User: How can a small helical binder grip a site made of aromatic and aliphatic side chains on strands, flanked by polar loops and lysines? It has to cover greasy surface while satisfying charges and exposed backbone. The target is the nucleoside diphosphate kinase regulator from Gilvimarinus, and the binder has 85 residues.

Target sequence: MAVKKPKIVVSQDVYETLCRMIDARDGDPAAELLLDELERAKRVKPGKLPRDVVTVNSKVTFVVQSTSKSYTYQLVYPQHVSGNAQALSVFSPAGSALLGLSPGQSIDWPVKSGQSSVIEVTTVEPPEKG

Starting binder: SLEERIIDKFSNKLIYEVKANLKELSVEIALNIIRMVAKEMRKEGVSEKLIKEVLKEFLEKAKLQFGKKVVKILEEALKEFYKEQ

Computed backbone of the complex, before any changes:
């Protein structure tokens, strides 16, 4: 049975930033997918986002079920991926799928692929204060 | 294990090099990146079998991070690399 992404919760600041970036990425299929998710998302004040929800700057551990391999990446805005193999753009295939998920949630991945695996979030470390 | 550390180290190095060349990435540039890192692995005594595991993990990591066009370039470069071996 296919696992579809739930309606996500995003903080207002992340929502506004992503929308500006999406506007700048005209014609980008990944940006269009992310826009669809954001348009149906519930928006909350930054301090009201649950700590276990994946957001920008979260450190996320997840399993790709087809390989049973676990990966840990920090989800970042695209300009922050340089020089860090452990950074995952929010516009990347895995990053866009992970945004808004919580531990124990899964989604079919890659999105819109006929042959897909399941990505399952195991842990979320919220952004560091500071 | 030592093998897991080698796989993680060199697959991450391959990802770093792709990220550094992303704007100009082509099959030729990707192939040169793969050749460079494979040469480094051989100099450090990494077996040919383990080099294949590094390249497999590199492609898995690339699928998480890069779009279909980039992944296709990397797949073609890997095919060319294996033809040379």
């Amino acid at each position: 049975m296919a696992v579809k992404k739930p309606k996500i919760v995003v903080s207002q600041d992340v929502y506004e930033t992503l929308c500006r970036m999406i506007d700048a990425r005209d014609g980008d299929p990944a940006a269009e997918l992310l826009l669809d998710e954001l348009e149906r998302a519930k928006r909350v004040k930054p301090g009201k986002l649950p700590r276990d929800v994946v957001t920008v700057n979260s450190k996320v551990t997840f399993v790709v079920q087809s390989t049973s391999k676990s990966y840990t990446y920090q989800l970042v805005y695209p300009q922050h991926v340089s020089g860090n193999a452990q950074a995952l753009s929010v516009f990347s295939p895995a990053g866009s799928a992970l945004l808004g998920l919580s531990p124990g949630q899964s989604i079919d991945w890659p999105v819109k692929s006929g042959q897909s695996s399941v990505i399952e979030v195991t842990t979320v470390e919220p952004p560091e204060k500071g | 294990s030592l093998e897991e550390r080698i796989i993680d180290k060199f697959s991450n190095k391959l990802i770093y090099e792709v990220k550094a060349n992303l704007k100009e990435l082509s099959v030729e540039i990707a192939l040169n990146i793969i050749r460079m890192v494979a040469k480094e692995m051989r100099k450090e005594g990494v077996s040919e079998k383990l080099i294949k595991e590094v390249l497999k993990e590199f492609l898995e990591k690339a699928k998480l991070q890069f779009g279909k066009k980039v992944v296709k370039i990397l797949e073609e470069a890997l095919k060319e690399f294996y033809k040379e071996q």

Advisor: The starting design uses two helices. Helix 1 lies along the target loop around G83 and A85, while helix 3 meets the strands bearing target F62, Y71 and Y73. Every structure and outcome here is a computed view of the interface rather than a laboratory measurement. Each variant edits the binder and is compared with the working design, the best so far.

User: Describe the change in predicted affinity from Y16S, E57L and F66P together.

Advisor: Predicted affinity falls sharply, and no reliable bound arrangement emerges. Binder Y16 had rested on target G83, E57 had paired with target K69 and Y71, and loop residue F66 had grazed target P93. The damage can't be traced to one edit.

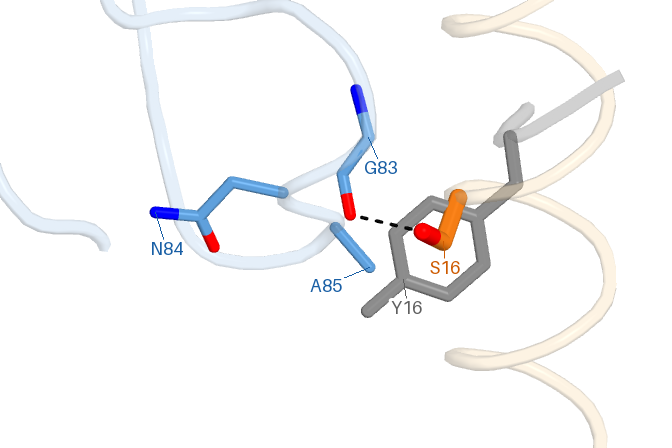
Y16S beside target G83, N84 and A85, with the old side chain gray, the new one orange and target residues blue. Throughout, dashed lines are the polar contacts of just the one model drawn; only those that persist from model to model count as bonds in the text.

User: What's the verdict on I15N?

Advisor: Unfavourable, with weaker predicted binding. On helix 1, isoleucine sits against target A85, whereas asparagine finds no lasting contact. A polar amide is probably a poor partner for that methyl group.

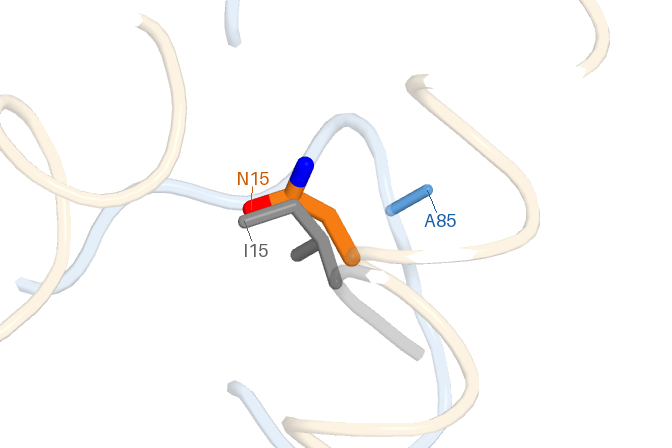
I15N beside target A85.

User: Which direction does affinity move with L64I?

Advisor: Downward, in the prediction. This helix 3 leucine nestles among target F62, Y71, Y73, A94 and W109, and makes a backbone hydrogen bond with A94. Isoleucine keeps the aromatic contacts but loses A94 entirely, perhaps because branching nearer the backbone spoils the fit.

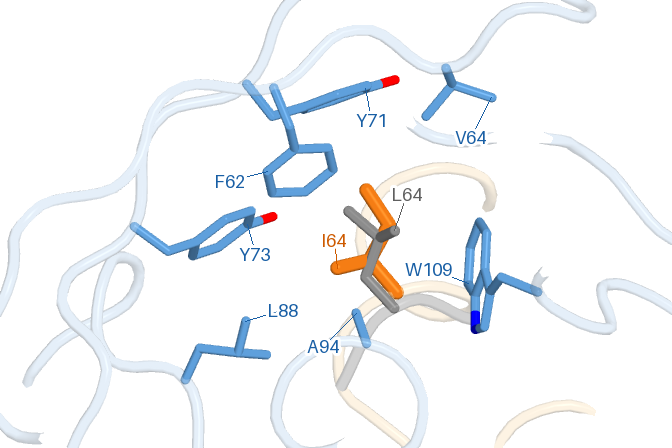
L64I among target F62, Y71, Y73, A94 and W109.

User: Would a variant with K19L, K63I and Q65E beat the working design?

Advisor: Probably not; it is predicted to fall short. Binder L19 touches target V81 but forfeits lysine's hydrogen bonds to the target backbone at N84 and A87. Binder E65 stays on target L88 but loses the bond to Y73. Binder I63 settles on target W109 and E60 gains a salt bridge to target K69, apparently without compensating.

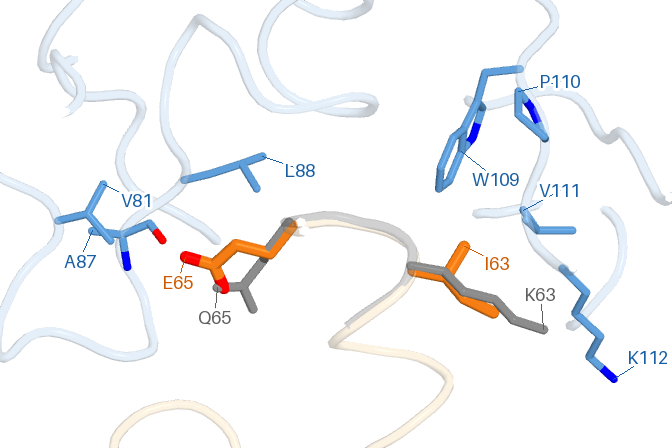
Q65E and K63I near target A87, L88 and W109.

User: How would you characterise the impact of E57S, L64E and Q65N on the bound state?

Advisor: The modelled bound state is greatly destabilised, with no dependable placement. These helix 3 edits remove a salt-bridge partner, put charge among the target's aromatics and shorten the side chain that reached target Y73. Any could contribute.

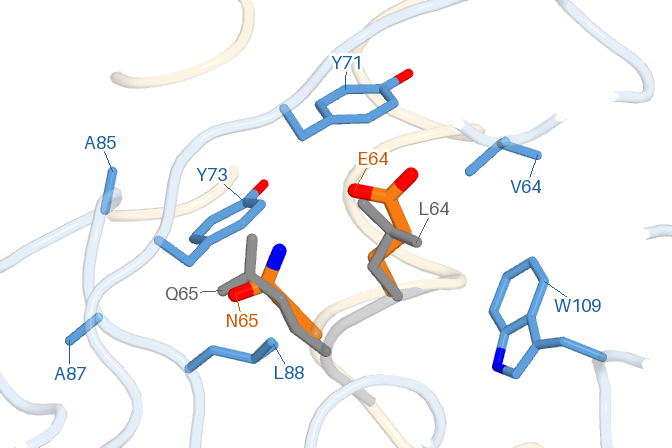
L64E and Q65N, laid onto the earlier design's pose, near target Y71, Y73 and L88.

User: Does E60Y raise, lower or preserve binding?

Advisor: It lowers predicted binding. On helix 3, glutamate only brushes target T67 and Y71. Tyrosine leans on Y71, but binder L64 loses target F62 and Y71, and binder Q65 loses its bond to target Y73. The ring seems to crowd out better contacts.

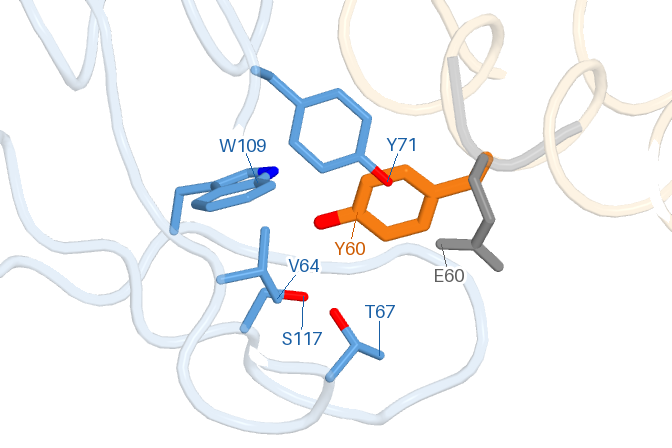
E60Y near target T67, Y71 and W109.

User: What happens to predicted affinity with Y16E?

Advisor: It rises, and this becomes the working design. Tyrosine merely lay on target G83; glutamate hydrogen-bonds to the backbone of G83 and A85 and lies against A85. A carboxylate plausibly suits the loop's exposed NH groups. Binder K19 switches one backbone bond from target A87 to V81, and binder I15 slips off target A85.

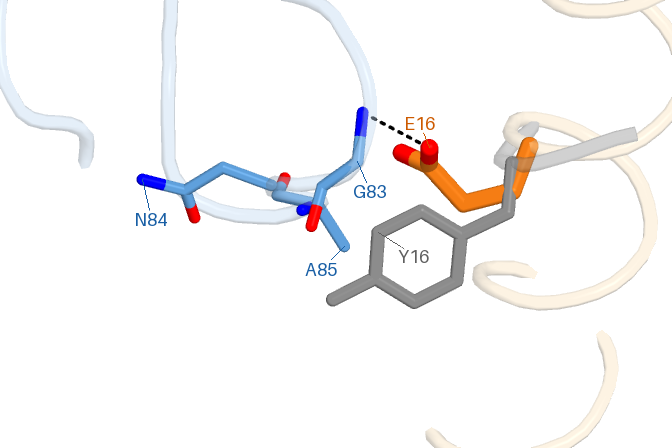
Y16E beside target G83, N84 and A85.

User: Your verdict on E16D, K63H and K72E?

Advisor: Unfavourable: computed binding weakens. Binder D16 keeps target A85 but loses the bond to G83, perhaps for lack of reach. Binder position 63 remains marginal and 72 makes no lasting contact. Some neighbouring contacts appear, and no edit is isolated.

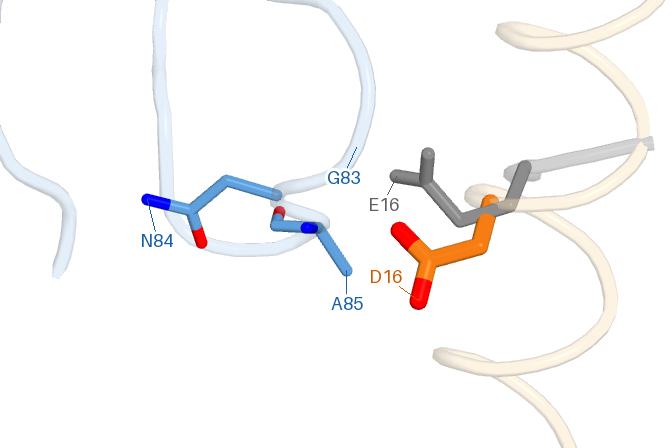
E16D beside target G83, N84 and A85.

User: Which way does affinity go with K61R?

Advisor: Its predicted value stays roughly put, so the edit isn't kept. Both long, positive side chains lie from helix 3 against target Y71, apparently doing the same job.

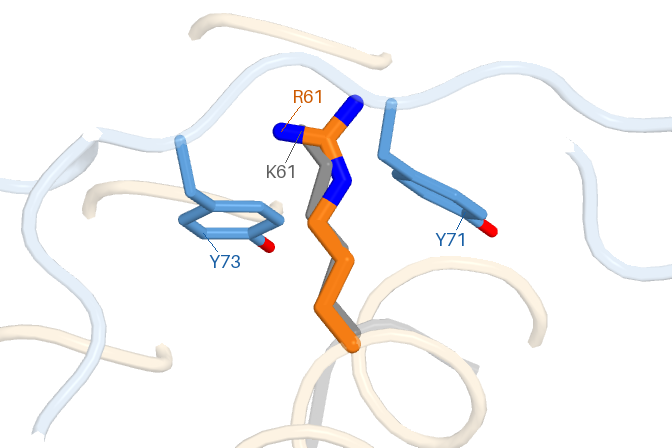
K61R beside target Y71 and Y73.

User: If K19Q were built, would it bind better than the working design?

Advisor: Most likely, according to the prediction, and it is carried forward. Lysine bonded to the target backbone at V81 and N84; glutamine bonds at G83 and N84 while resting on V81. Binder I15 regains target A85, and binder Q65 bonds to that residue's backbone. An amide, able to donate and accept hydrogen bonds, may match this loop better.

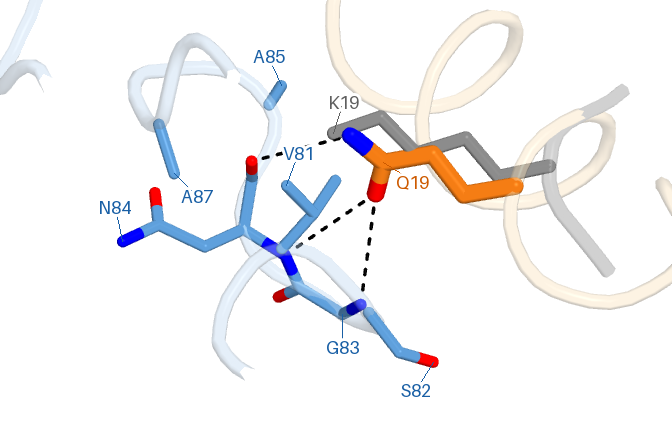
K19Q along the target loop containing V81, G83 and N84.

User: What do E16Y, Q19K and K68E do to the bound state?

Advisor: They are predicted to destabilise it. Binder position 16 loses target A85, position 19 trades its bond to target G83 for one to A87, and Q65 loses its bond to target A85. On helix 4, E68 just skims target S113 instead of K112. Undoing two helpful edits is the likely cost.

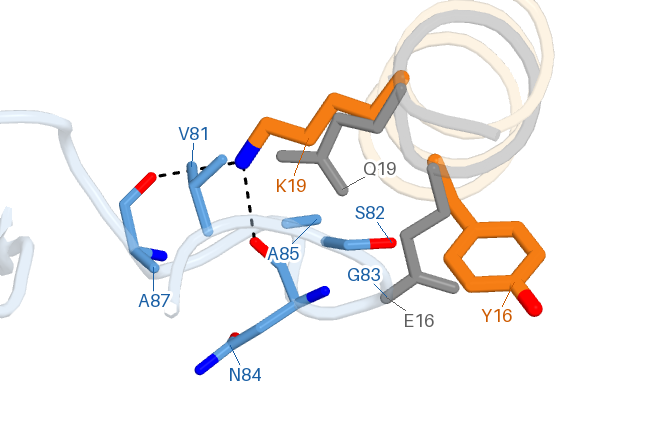
Q19K and E16Y near target V81, G83, N84 and A85.

User: Indicate whether A20L, K61R and K68E raise, lower or preserve binding.

Advisor: They raise predicted binding, and all three join the working design. Binder L20 reaches target G83, which alanine didn't, and R61 stays on target Y71. Binder E68 forms a salt bridge with target K112, where lysine had offered a like charge. K61R alone was neutral earlier, which points toward the other two without separating them.

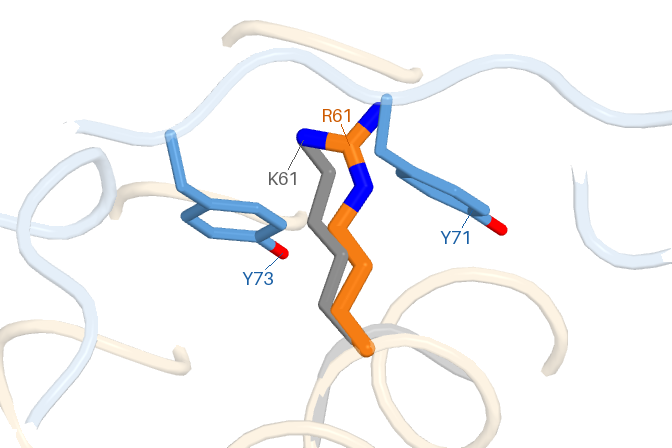
K61R beside target Y71 and Y73.

User: Describe the effect of E60L on predicted affinity.

Advisor: It holds about steady, and the edit is left out. Leucine rests on target T67 and K69, where glutamate had little contact. Unlike tyrosine, it displaces no neighbours, but this extra packing seems worth little.

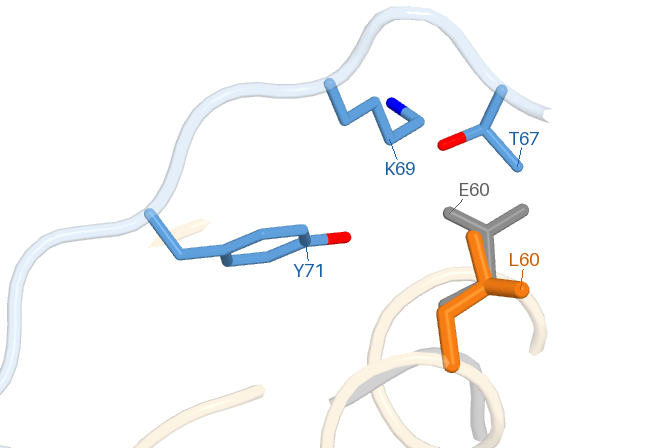
E60L near target T67, K69 and Y71.

User: What's the verdict on L64E alone?

Advisor: Very unfavourable: predicted binding is far weaker, with no credible docked position. Leucine filled the space among target F62, Y71, Y73 and A94. Burying a carboxylate there probably costs it its water without supplying a countercharge.

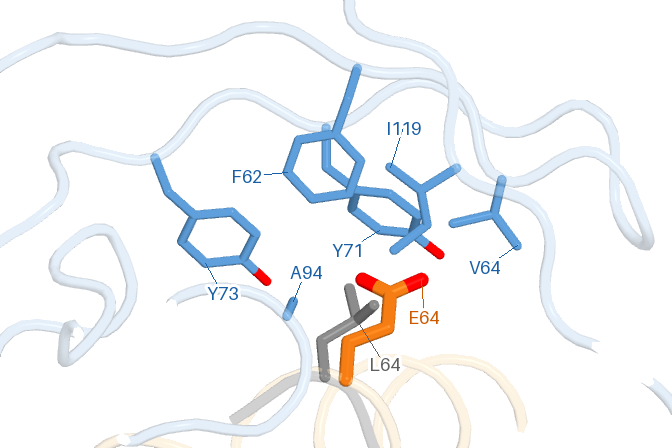
L64E, laid onto the earlier design's pose, among target F62, Y71, Y73 and A94.

User: Where does affinity move with E57F?

Advisor: Steeply downward, as modelled. Phenylalanine still touches target K69 and Y71 but can't make glutamate's salt bridge or hydrogen bond. Binder R61 and Q65 gain hydrogen bonds, while E16 and L20 lose loop contacts, suggesting the binder shifts without that polar anchor.

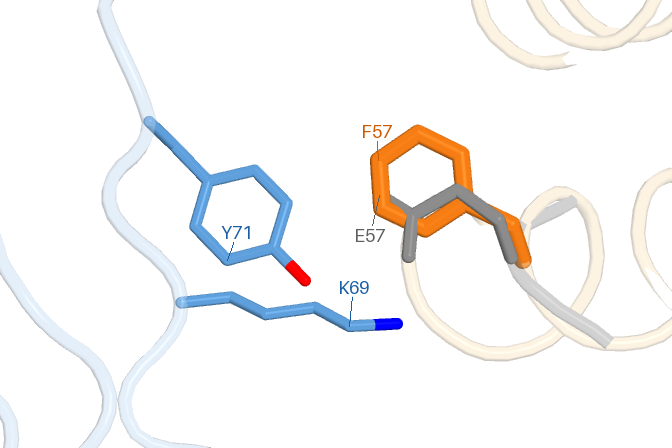
E57F beside target K69 and Y71.

User: Would Q19E outdo the working design?

Advisor: Probably not; it is expected to fall far short. Glutamate keeps a bond to target G83 but loses the one to N84, along with packing on V81 and G83. Binder E16 also loses its contact with target N84 and its bond to A85. Glutamate lacks the donor groups of glutamine and lysine, and may repel nearby binder E16.

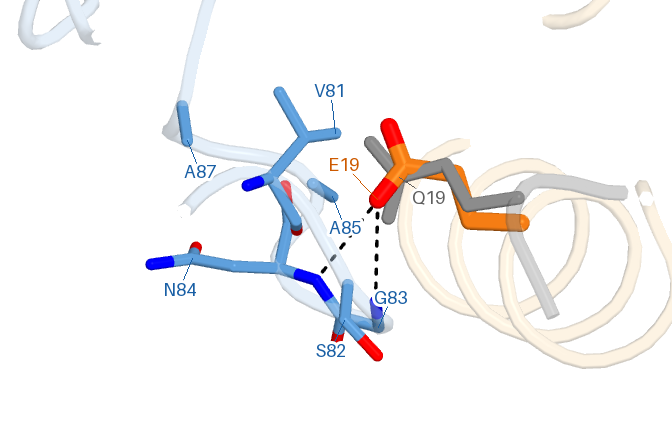
Q19E along the target loop containing V81, G83 and N84.

User: How does Q65Y affect the bound state?

Advisor: It is strongly destabilised in the model. Tyrosine keeps glutamine's links to target A85 and L88 and adds contacts with Y73 and A87. But binder I15, E16 and Q19 each lose a loop contact. The ring may wedge helix 1 away, though the contacts alone hardly explain so large a drop.

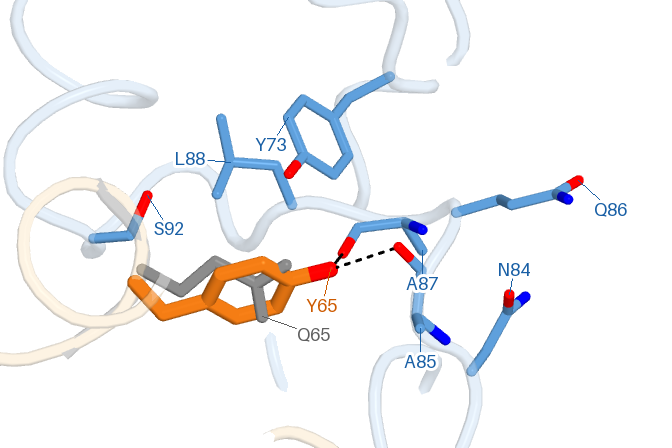
Q65Y near target Y73, A85, A87 and L88.

User: Which design comes out best overall?

Advisor: The one carrying Y16E, K19Q, A20L, K61R and K68E. It has a confidently modelled interface and is predicted to bind far better than the start.

Final binder: SLEERIIDKFSNKLIEEVQLNLKELSVEIALNIIRMVAKEMRKEGVSEKLIKEVLKEFLERAKLQFGEKVVKILEEALKEFYKEQ

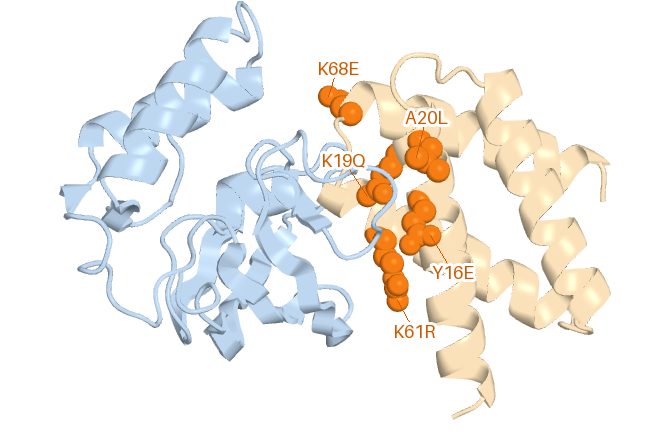
The final complex, with the target pale blue, the binder pale orange and side chains that differ from the start as orange spheres.

User: So what does this target want from a binder?

Advisor: The predictions favour two anchors on helix 3: leucine at 64 for the target's aromatic cluster, and glutamate at 57 for target K69 and Y71. For the target loop, they favour hydrophobic I15 on the binder, with E16, Q19 and Q65 bonding to backbone. Binder position 61 accepts lysine or arginine. Leucine at 20 and glutamate at 68, facing target K112, are supported only as part of a group.

They disfavour charge or isoleucine at binder position 64, asparagine at 15, glutamate at 19, and aromatic rings at 57, 60 or 65. Extra packing is a poor trade when it disturbs the contacts around it.